# Tuning a nanobody against a Capnocytophaga plasmid stabilisation protein

The starting design was a 118-residue nanobody seated against a largely helical face of a plasmid stabilisation system protein from Capnocytophaga. All structures and binding outcomes here are computer predictions, not measurements.

Target sequence: MIHRQAEIDLEEIVVYYNKIRENLGFEVYEEIYSYIQEIKSRPFSFRKEIEQVRVCFTKRFHFGIYFLIVEELSKIWIIGAINAKEDPNKLLRRLTIINIPQK

Starting nanobody: EVQLVESGGGVVQPGGSLRLSCAASGFAVRYYYMAWYRQAAGIERELIASITRFGSIEYVDSVKGRFTISRDNSENTMYLQMNSLRAEDTGLYYCARSTGIRSPPDYWGQGTLVTVSS

Predicted complex (target, then binder):
Amino acid sequence: MIHRQAEIDLEEIVVYYNKIRENLGFEVYEEIYSYIQEIKSRPFSFRKEIEQVRVCFTKRFHFGIYFLIVEELSKIWIIGAINAKEDPNKLLRRLTIINIPQK
Amino acid sequence: EVQLVESGGGVVQPGGSLRLSCAASGFAVRYYYMAWYRQAAGIERELIASITRFGSIEYVDSVKGRFTISRDNSENTMYLQMNSLRAEDTGLYYCARSTGIRSPPDYWGQGTLVTVSS
């Protein structure tokens, strides 16, 4: 599951790198896809960043993929993709927009 | 060169089904935001279904539960399965490519005509 706002984050990242250099957006897409598969396969191996929200930091393109584990569905819910060096308040603002189930 | 070629349109009775195809060349469909639009006579093109490069799918309410968008990355083709067709589904159906969710389409197909008539 990918929240609408996280889809926008991921698309903006891909578009941004496509504007820098031809095919660079392709490379960042492949890295994002690979880390999403890692999160799906081993969601508990990633640390909590705030409350129940966990983060996976990408190695080459330096952003965090933020997610929740939805145990009732045995699924993950990706809620954001944020540059680790960017505005630290962006994650907090994302949490106010998302209707996270009470837990 | 980037090309999008729709096929599979035709004349069908109400309640019938059609499957549209959008064959792409010059790019890989898996890396782009891909969408189906339709245009009835005298009306602007309407976005009806989309699929993001990460596989998230959205539909306009009028087609939910009746239409299914999909893509086959190995065939570089996007599909629209249309079931329970109604007269108001009549129109010219276009596939389109965008670089992102918030970007307008940068390439269009020629369209394929779907006519639903009793």

Residues are numbered sequentially along each chain, not by an antibody scheme.

In the binder's CDR1 loop, Arg30 and Tyr31 met the target around Phe26, Tyr29 and Glu30. In CDR2, Phe54 lay against target Leu10, Tyr29 and Ile32, while Thr52 and Ser56 hydrogen-bonded to target Glu7. Binder Arg53 and Glu58 formed salt bridges with target Glu11 and Arg4, respectively. In CDR3, Ile101 rested on target Glu7, Ile8 and Glu11, and Arg102 paired with target Glu12.

Each mutant was built on, and compared with, the best design so far, called the parent sequence.

## 1. Y31M

Binder Tyr31 lay against target Phe26, Tyr29 and Glu30 and hydrogen-bonded to that glutamate. With methionine in its place, predicted affinity was severely compromised.

The mutant could not be placed reliably on the target. Methionine has neither a ring nor a hydroxyl, and either loss may have mattered.

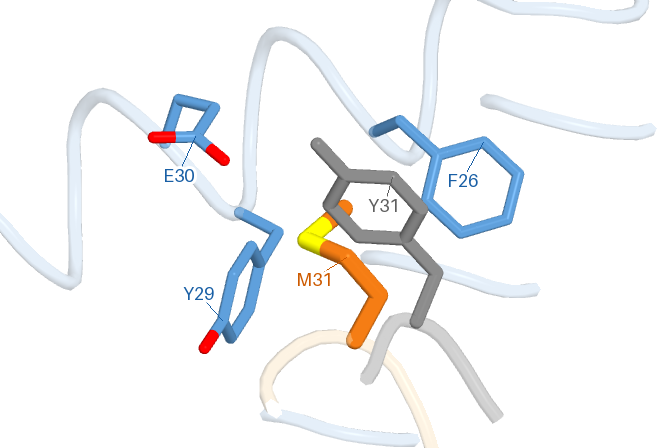
Y31M, with the old side chain in gray, the new one in orange, and target Phe26, Tyr29 and Glu30 in blue. In every panel, a dashed line is a polar contact in that particular model; the text follows the consensus of the predictions, so the two can differ.

## 2. Y33F

Binder Tyr33, in CDR1, had no lasting contact with the target. The computed affinity conferred by Y33F roughly equalled that of the parent sequence.

Phenylalanine made no consistent contact either, suggesting that the hydroxyl mattered little in this setting. The substitution was not kept.

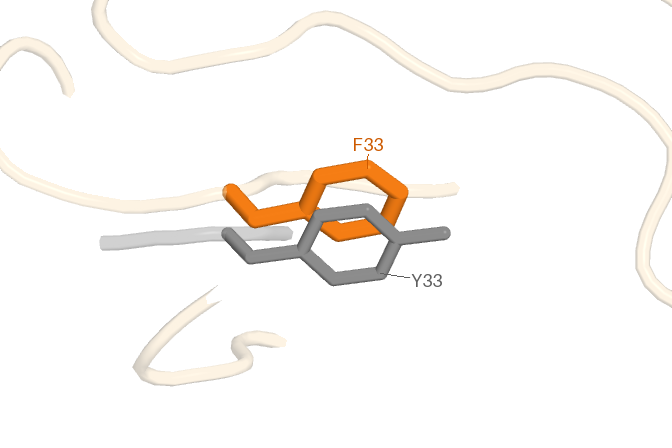
Y33F on the binder, with no target residue near enough to draw.

## 3. Y31H

Histidine next replaced binder Tyr31, the neighbour of target Phe26, Tyr29 and Glu30. For this mutant, binding was expected to be weaker than the parent sequence's.

No dependable binding arrangement emerged. Histidine is aromatic but shorter and more polar, so it perhaps could not both cover the target's rings and reach Glu30.

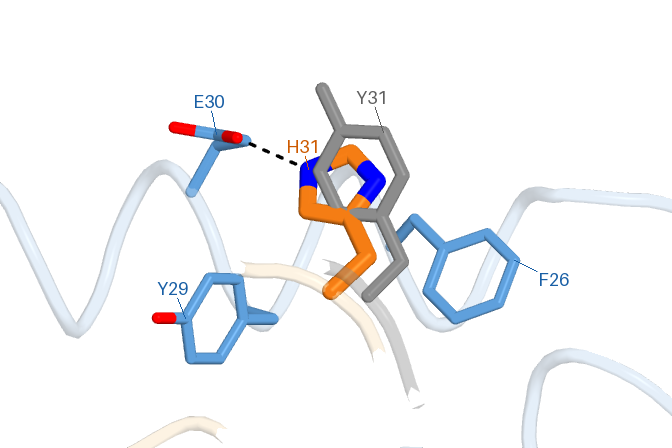
Y31H beside target Phe26, Tyr29 and Glu30.

## 4. T99L

Binder Thr99, in CDR3, only grazed target Glu11. Grafting T99L onto the parent sequence improved its predicted grip, and the substitution was carried forward.

Leucine brushed target Val15 and Asn18. Elsewhere, binder Tyr32 gained contact with target Phe26, and binder Ile101 lost contact with target Ile8. A hydrophobic side chain plausibly suited the area around Val15, though such light contact is only a partial explanation.

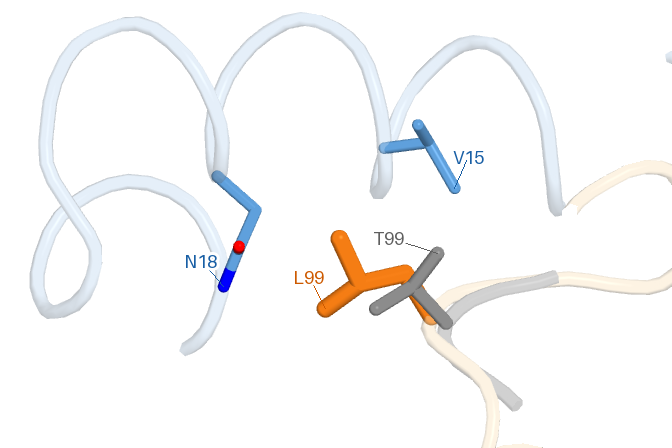
T99L near target Val15 and Asn18.

## 5. T52F

Binder Thr52 sat against target Glu7 and hydrogen-bonded to it. With phenylalanine there, modelled affinity was compromised relative to the parent sequence.

The ring touched target Glu7 and Glu11, but the hydrogen bond was gone. Placing a nonpolar group beside these carboxylates was probably a poor exchange for a hydroxyl.

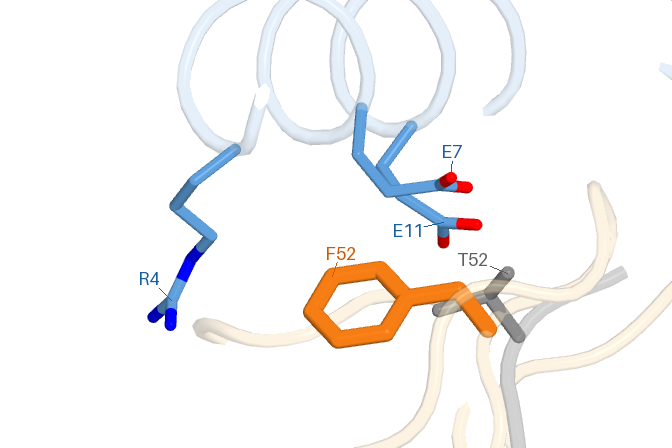
T52F with target Arg4, Glu7 and Glu11.

## 6. R30V

Binder Arg30 formed a salt bridge with target Glu30. The predicted affinity conferred by R30V trailed far behind that of the parent sequence.

The mutant's position on the target was uncertain. A short, uncharged valine cannot form a salt bridge, which likely contributed to the drop.

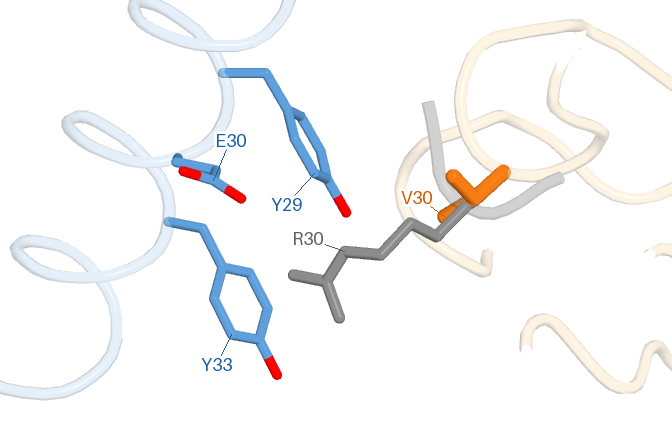
R30V near target Tyr29, Glu30 and Tyr33.

## 7. R53A

In the parent sequence, binder Arg53 now leaned on target Val14 and Tyr29 and shared a backbone hydrogen bond with the latter. For the R53A mutant, binding was expected to be much weaker.

There was no trustworthy complex to inspect. Arginine offers a long packing surface as well as a charge, and trimming it to a methyl group presumably left a gap.

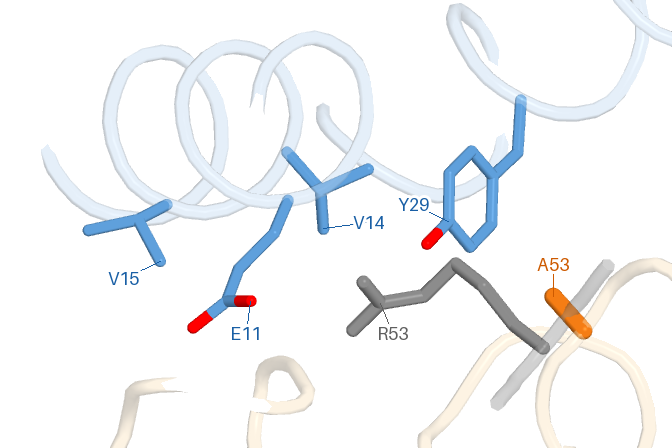
R53A among target Glu11, Val14, Val15 and Tyr29.

## 8. S103Y

Binder Ser103, in CDR3, made only glancing contact with target Val15. Adding S103Y to the parent sequence tightened its modelled grip, so it was kept alongside T99L.

Tyrosine settled against target Glu11 and Val15. Binder Arg30 also gained a backbone hydrogen bond with target Tyr29, while binder Tyr32 left target Phe26. The large ring probably covered helix surface that serine could hardly reach.

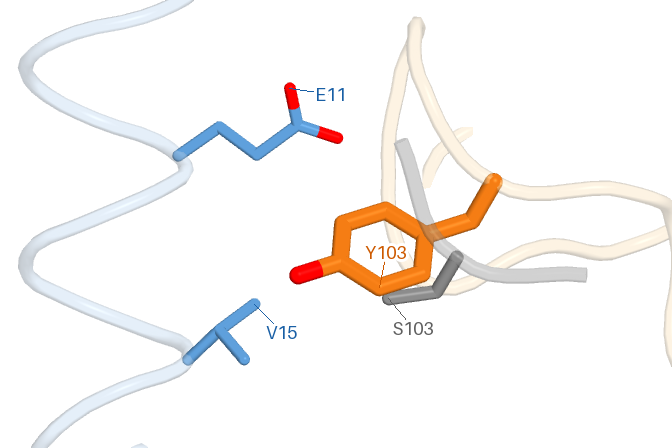
S103Y beside target Glu11 and Val15.

## 9. Y33F

Y33F was tried again, now with T99L and S103Y present and binder Tyr33 still making no stable target contact. Predicted affinity was improved, and the substitution joined the parent sequence.

Phenylalanine did not engage the target steadily either, so the contacts do not explain the gain. A substitution that looks neutral in one background can evidently fare differently in another.

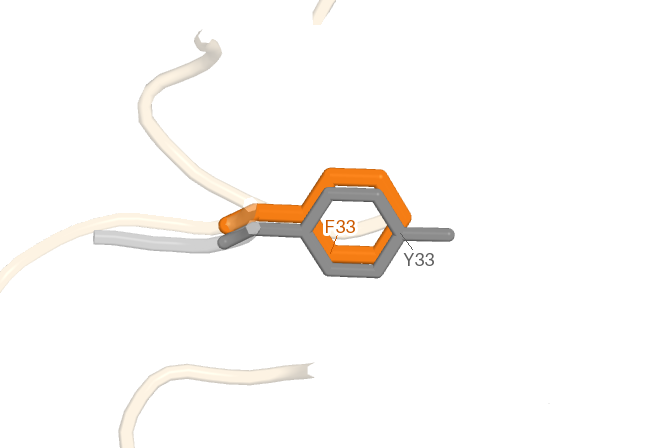
Y33F on the binder, with no target residue within drawing distance.

## 10. T52E

Glutamate replaced binder Thr52, which still touched and hydrogen-bonded to target Glu7. The computed affinity conferred by T52E fell far short of the parent sequence's.

The mutant found no convincing placement. Repulsion from target Glu7 is a likely cause. Together with T52F, this suggested a preference for a small, neutral hydrogen-bond donor.

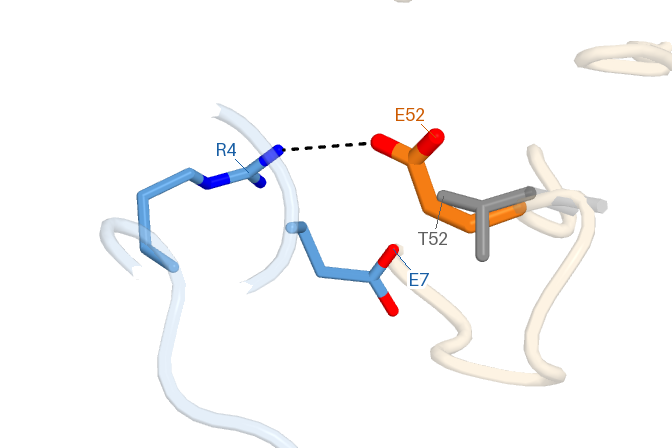
T52E near target Arg4 and Glu7.

## 11. G100Y

Binder Gly100, in CDR3, hydrogen-bonded through its backbone to target Glu11. For the G100Y mutant, expected binding was far weaker than the parent sequence's.

Its contacts could not be assigned with confidence. Glycine permits close approach and unusual backbone angles, so tyrosine may have crowded the target helix or distorted the loop.

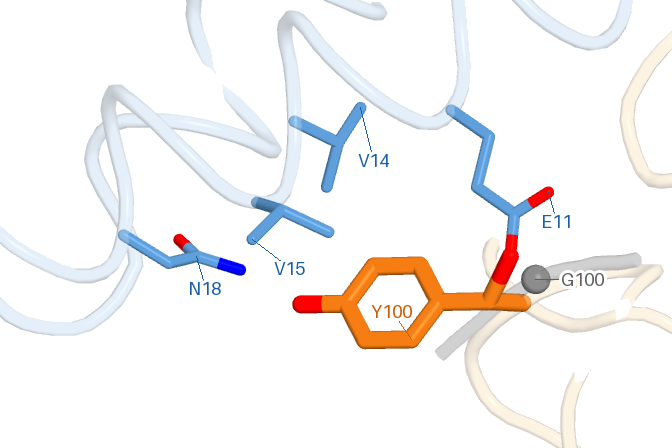
G100Y with target Glu11, Val14, Val15 and Asn18.

## 12. I101Y

By now, binder Ile101 held the target through a backbone hydrogen bond to Glu11. Grafting I101Y onto the parent sequence strengthened its predicted grip, and the substitution was retained.

Tyrosine preserved that bond and spread across target Arg4, Glu7 and Ile8. Binder Phe54 gained contact with target Glu7, and binder Leu99 settled onto target Val15. The broad ring likely added packing and may have helped seat its neighbours.

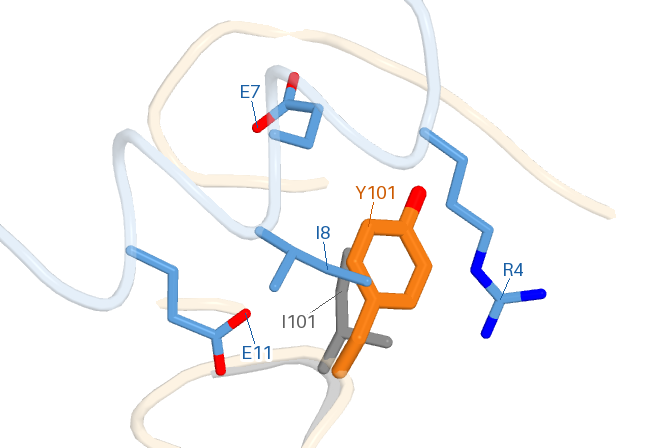
I101Y alongside target Arg4, Glu7, Ile8 and Glu11.

## 13. F54Y

Binder Phe54 nestled among target Ile2, Glu7, Leu10, Tyr29, Ile32 and Ile36. With F54Y, which added just a hydroxyl, modelled affinity was heavily compromised.

No reliable bound structure resulted. This mostly hydrophobic pocket probably lacked room for the hydroxyl, or could not repay the cost of removing it from water.

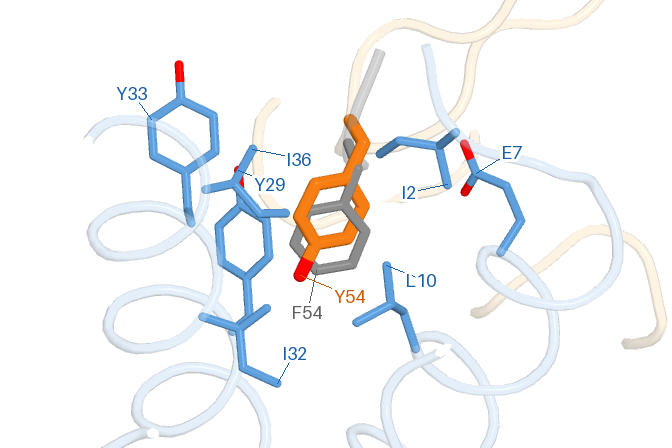
F54Y amid target Ile2, Glu7, Leu10, Tyr29, Ile32, Tyr33 and Ile36.

## 14. Y103N

Binder Tyr103 covered target Glu11 and Val15. The predicted affinity conferred by Y103N lagged far behind that of the parent sequence.

Asparagine merely skimmed target Val15 and Lys19. Elsewhere, binder Arg30 lost its backbone bond with target Tyr29, and binder Phe54 and Tyr101 lost touch with target Ile36 and Arg4, respectively. New contacts from binder Tyr32 to target Glu22 and Phe26, and from binder Thr52 to target Glu11, did not compensate. Like serine, asparagine seemed too small and polar to do the ring's job.

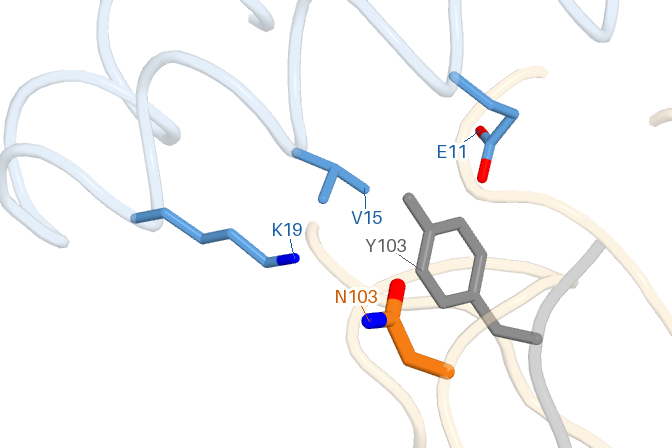
Y103N near target Glu11, Val15 and Lys19.

## 15. Y31M

Y31M returned on the updated parent sequence, where binder Tyr31 still met target Phe26, Tyr29 and Glu30 and hydrogen-bonded to the last. For this mutant, binding was expected to be weaker.

This time a complex could be modelled. Methionine kept contact with target Phe26 and Tyr29 but not Glu30, and binder Phe54 lost target Glu7. Tyrosine's advantage probably lay in serving the aromatic patch and the glutamate at once.

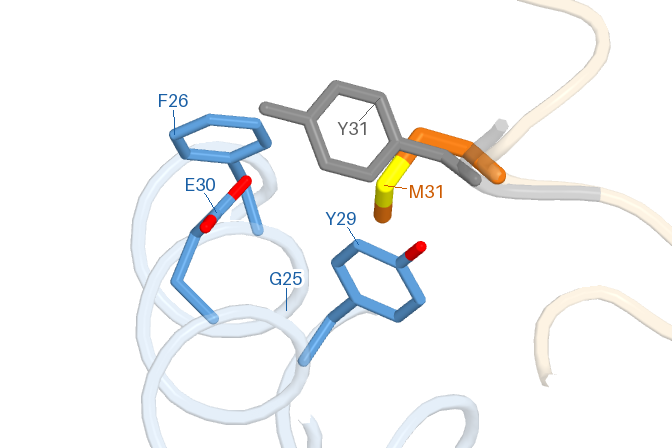
Y31M beside target Gly25, Phe26, Tyr29 and Glu30.

## 16. R30I

Binder Arg30 had a salt bridge with target Glu30 and a backbone hydrogen bond with target Tyr29. Putting R30I into the parent sequence loosened its computed grip.

Isoleucine retained the backbone bond but lost the salt bridge. As with valine, the likely lesson was that a hydrophobic side chain could not replace the charge pair.

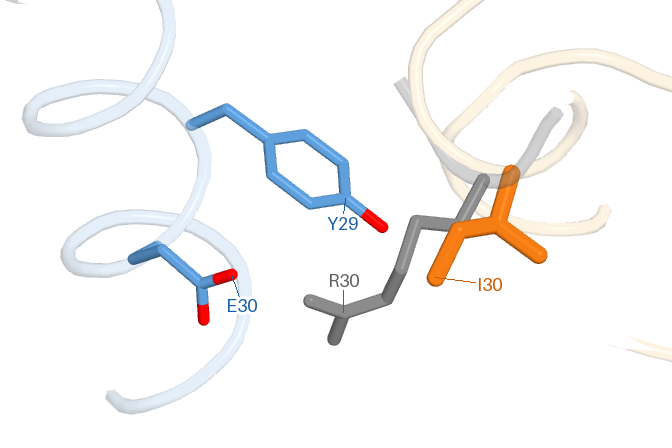
R30I next to target Tyr29 and Glu30.

## What this target wants from a binder

The best design was mutant 12, carrying Y33F, T99L, I101Y and S103Y. Its predicted binding was far better than the starting design's, and its interface was modelled with confidence.

Final nanobody: EVQLVESGGGVVQPGGSLRLSCAASGFAVRYYFMAWYRQAAGIERELIASITRFGSIEYVDSVKGRFTISRDNSENTMYLQMNSLRAEDTGLYYCARSLGYRYPPDYWGQGTLVTVSS

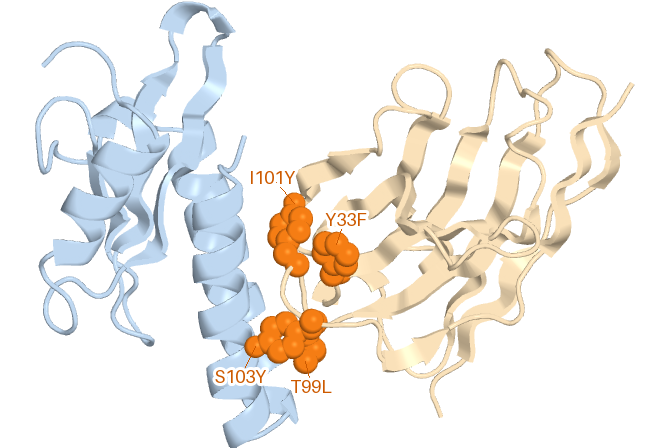
The final complex, with the target in pale blue, the binder in pale orange, and the side chains changed by Y33F, T99L, I101Y and S103Y as orange spheres.

In CDR1 and CDR2, the predictions favor keeping the original anchors. Binder Arg30 supplies a positive charge for target Glu30, and binder Tyr31 combines a hydrogen bond to that glutamate with a ring against target Phe26 and Tyr29. Binder Thr52 offers a small donor to target Glu7, binder Arg53 lays a long side chain along target Val14 and Tyr29, and binder Phe54 fills the hydrophobic pocket.

In CDR3, they favor more coverage of the target helix running from Arg4 to Val15, using leucine at binder position 99 and tyrosines at 101 and 103. Glycine is preferred at 100, where the loop's backbone bonds to target Glu11. Phenylalanine at binder position 33 was favored only in the later background, for no visible reason.

The predictions argue against a shorter hydrophobic residue at binder position 30, methionine or histidine at 31, an acid or a large ring at 52, truncation at 53, a hydroxyl on the ring at 54, bulk at 100, and a small polar side chain at 103.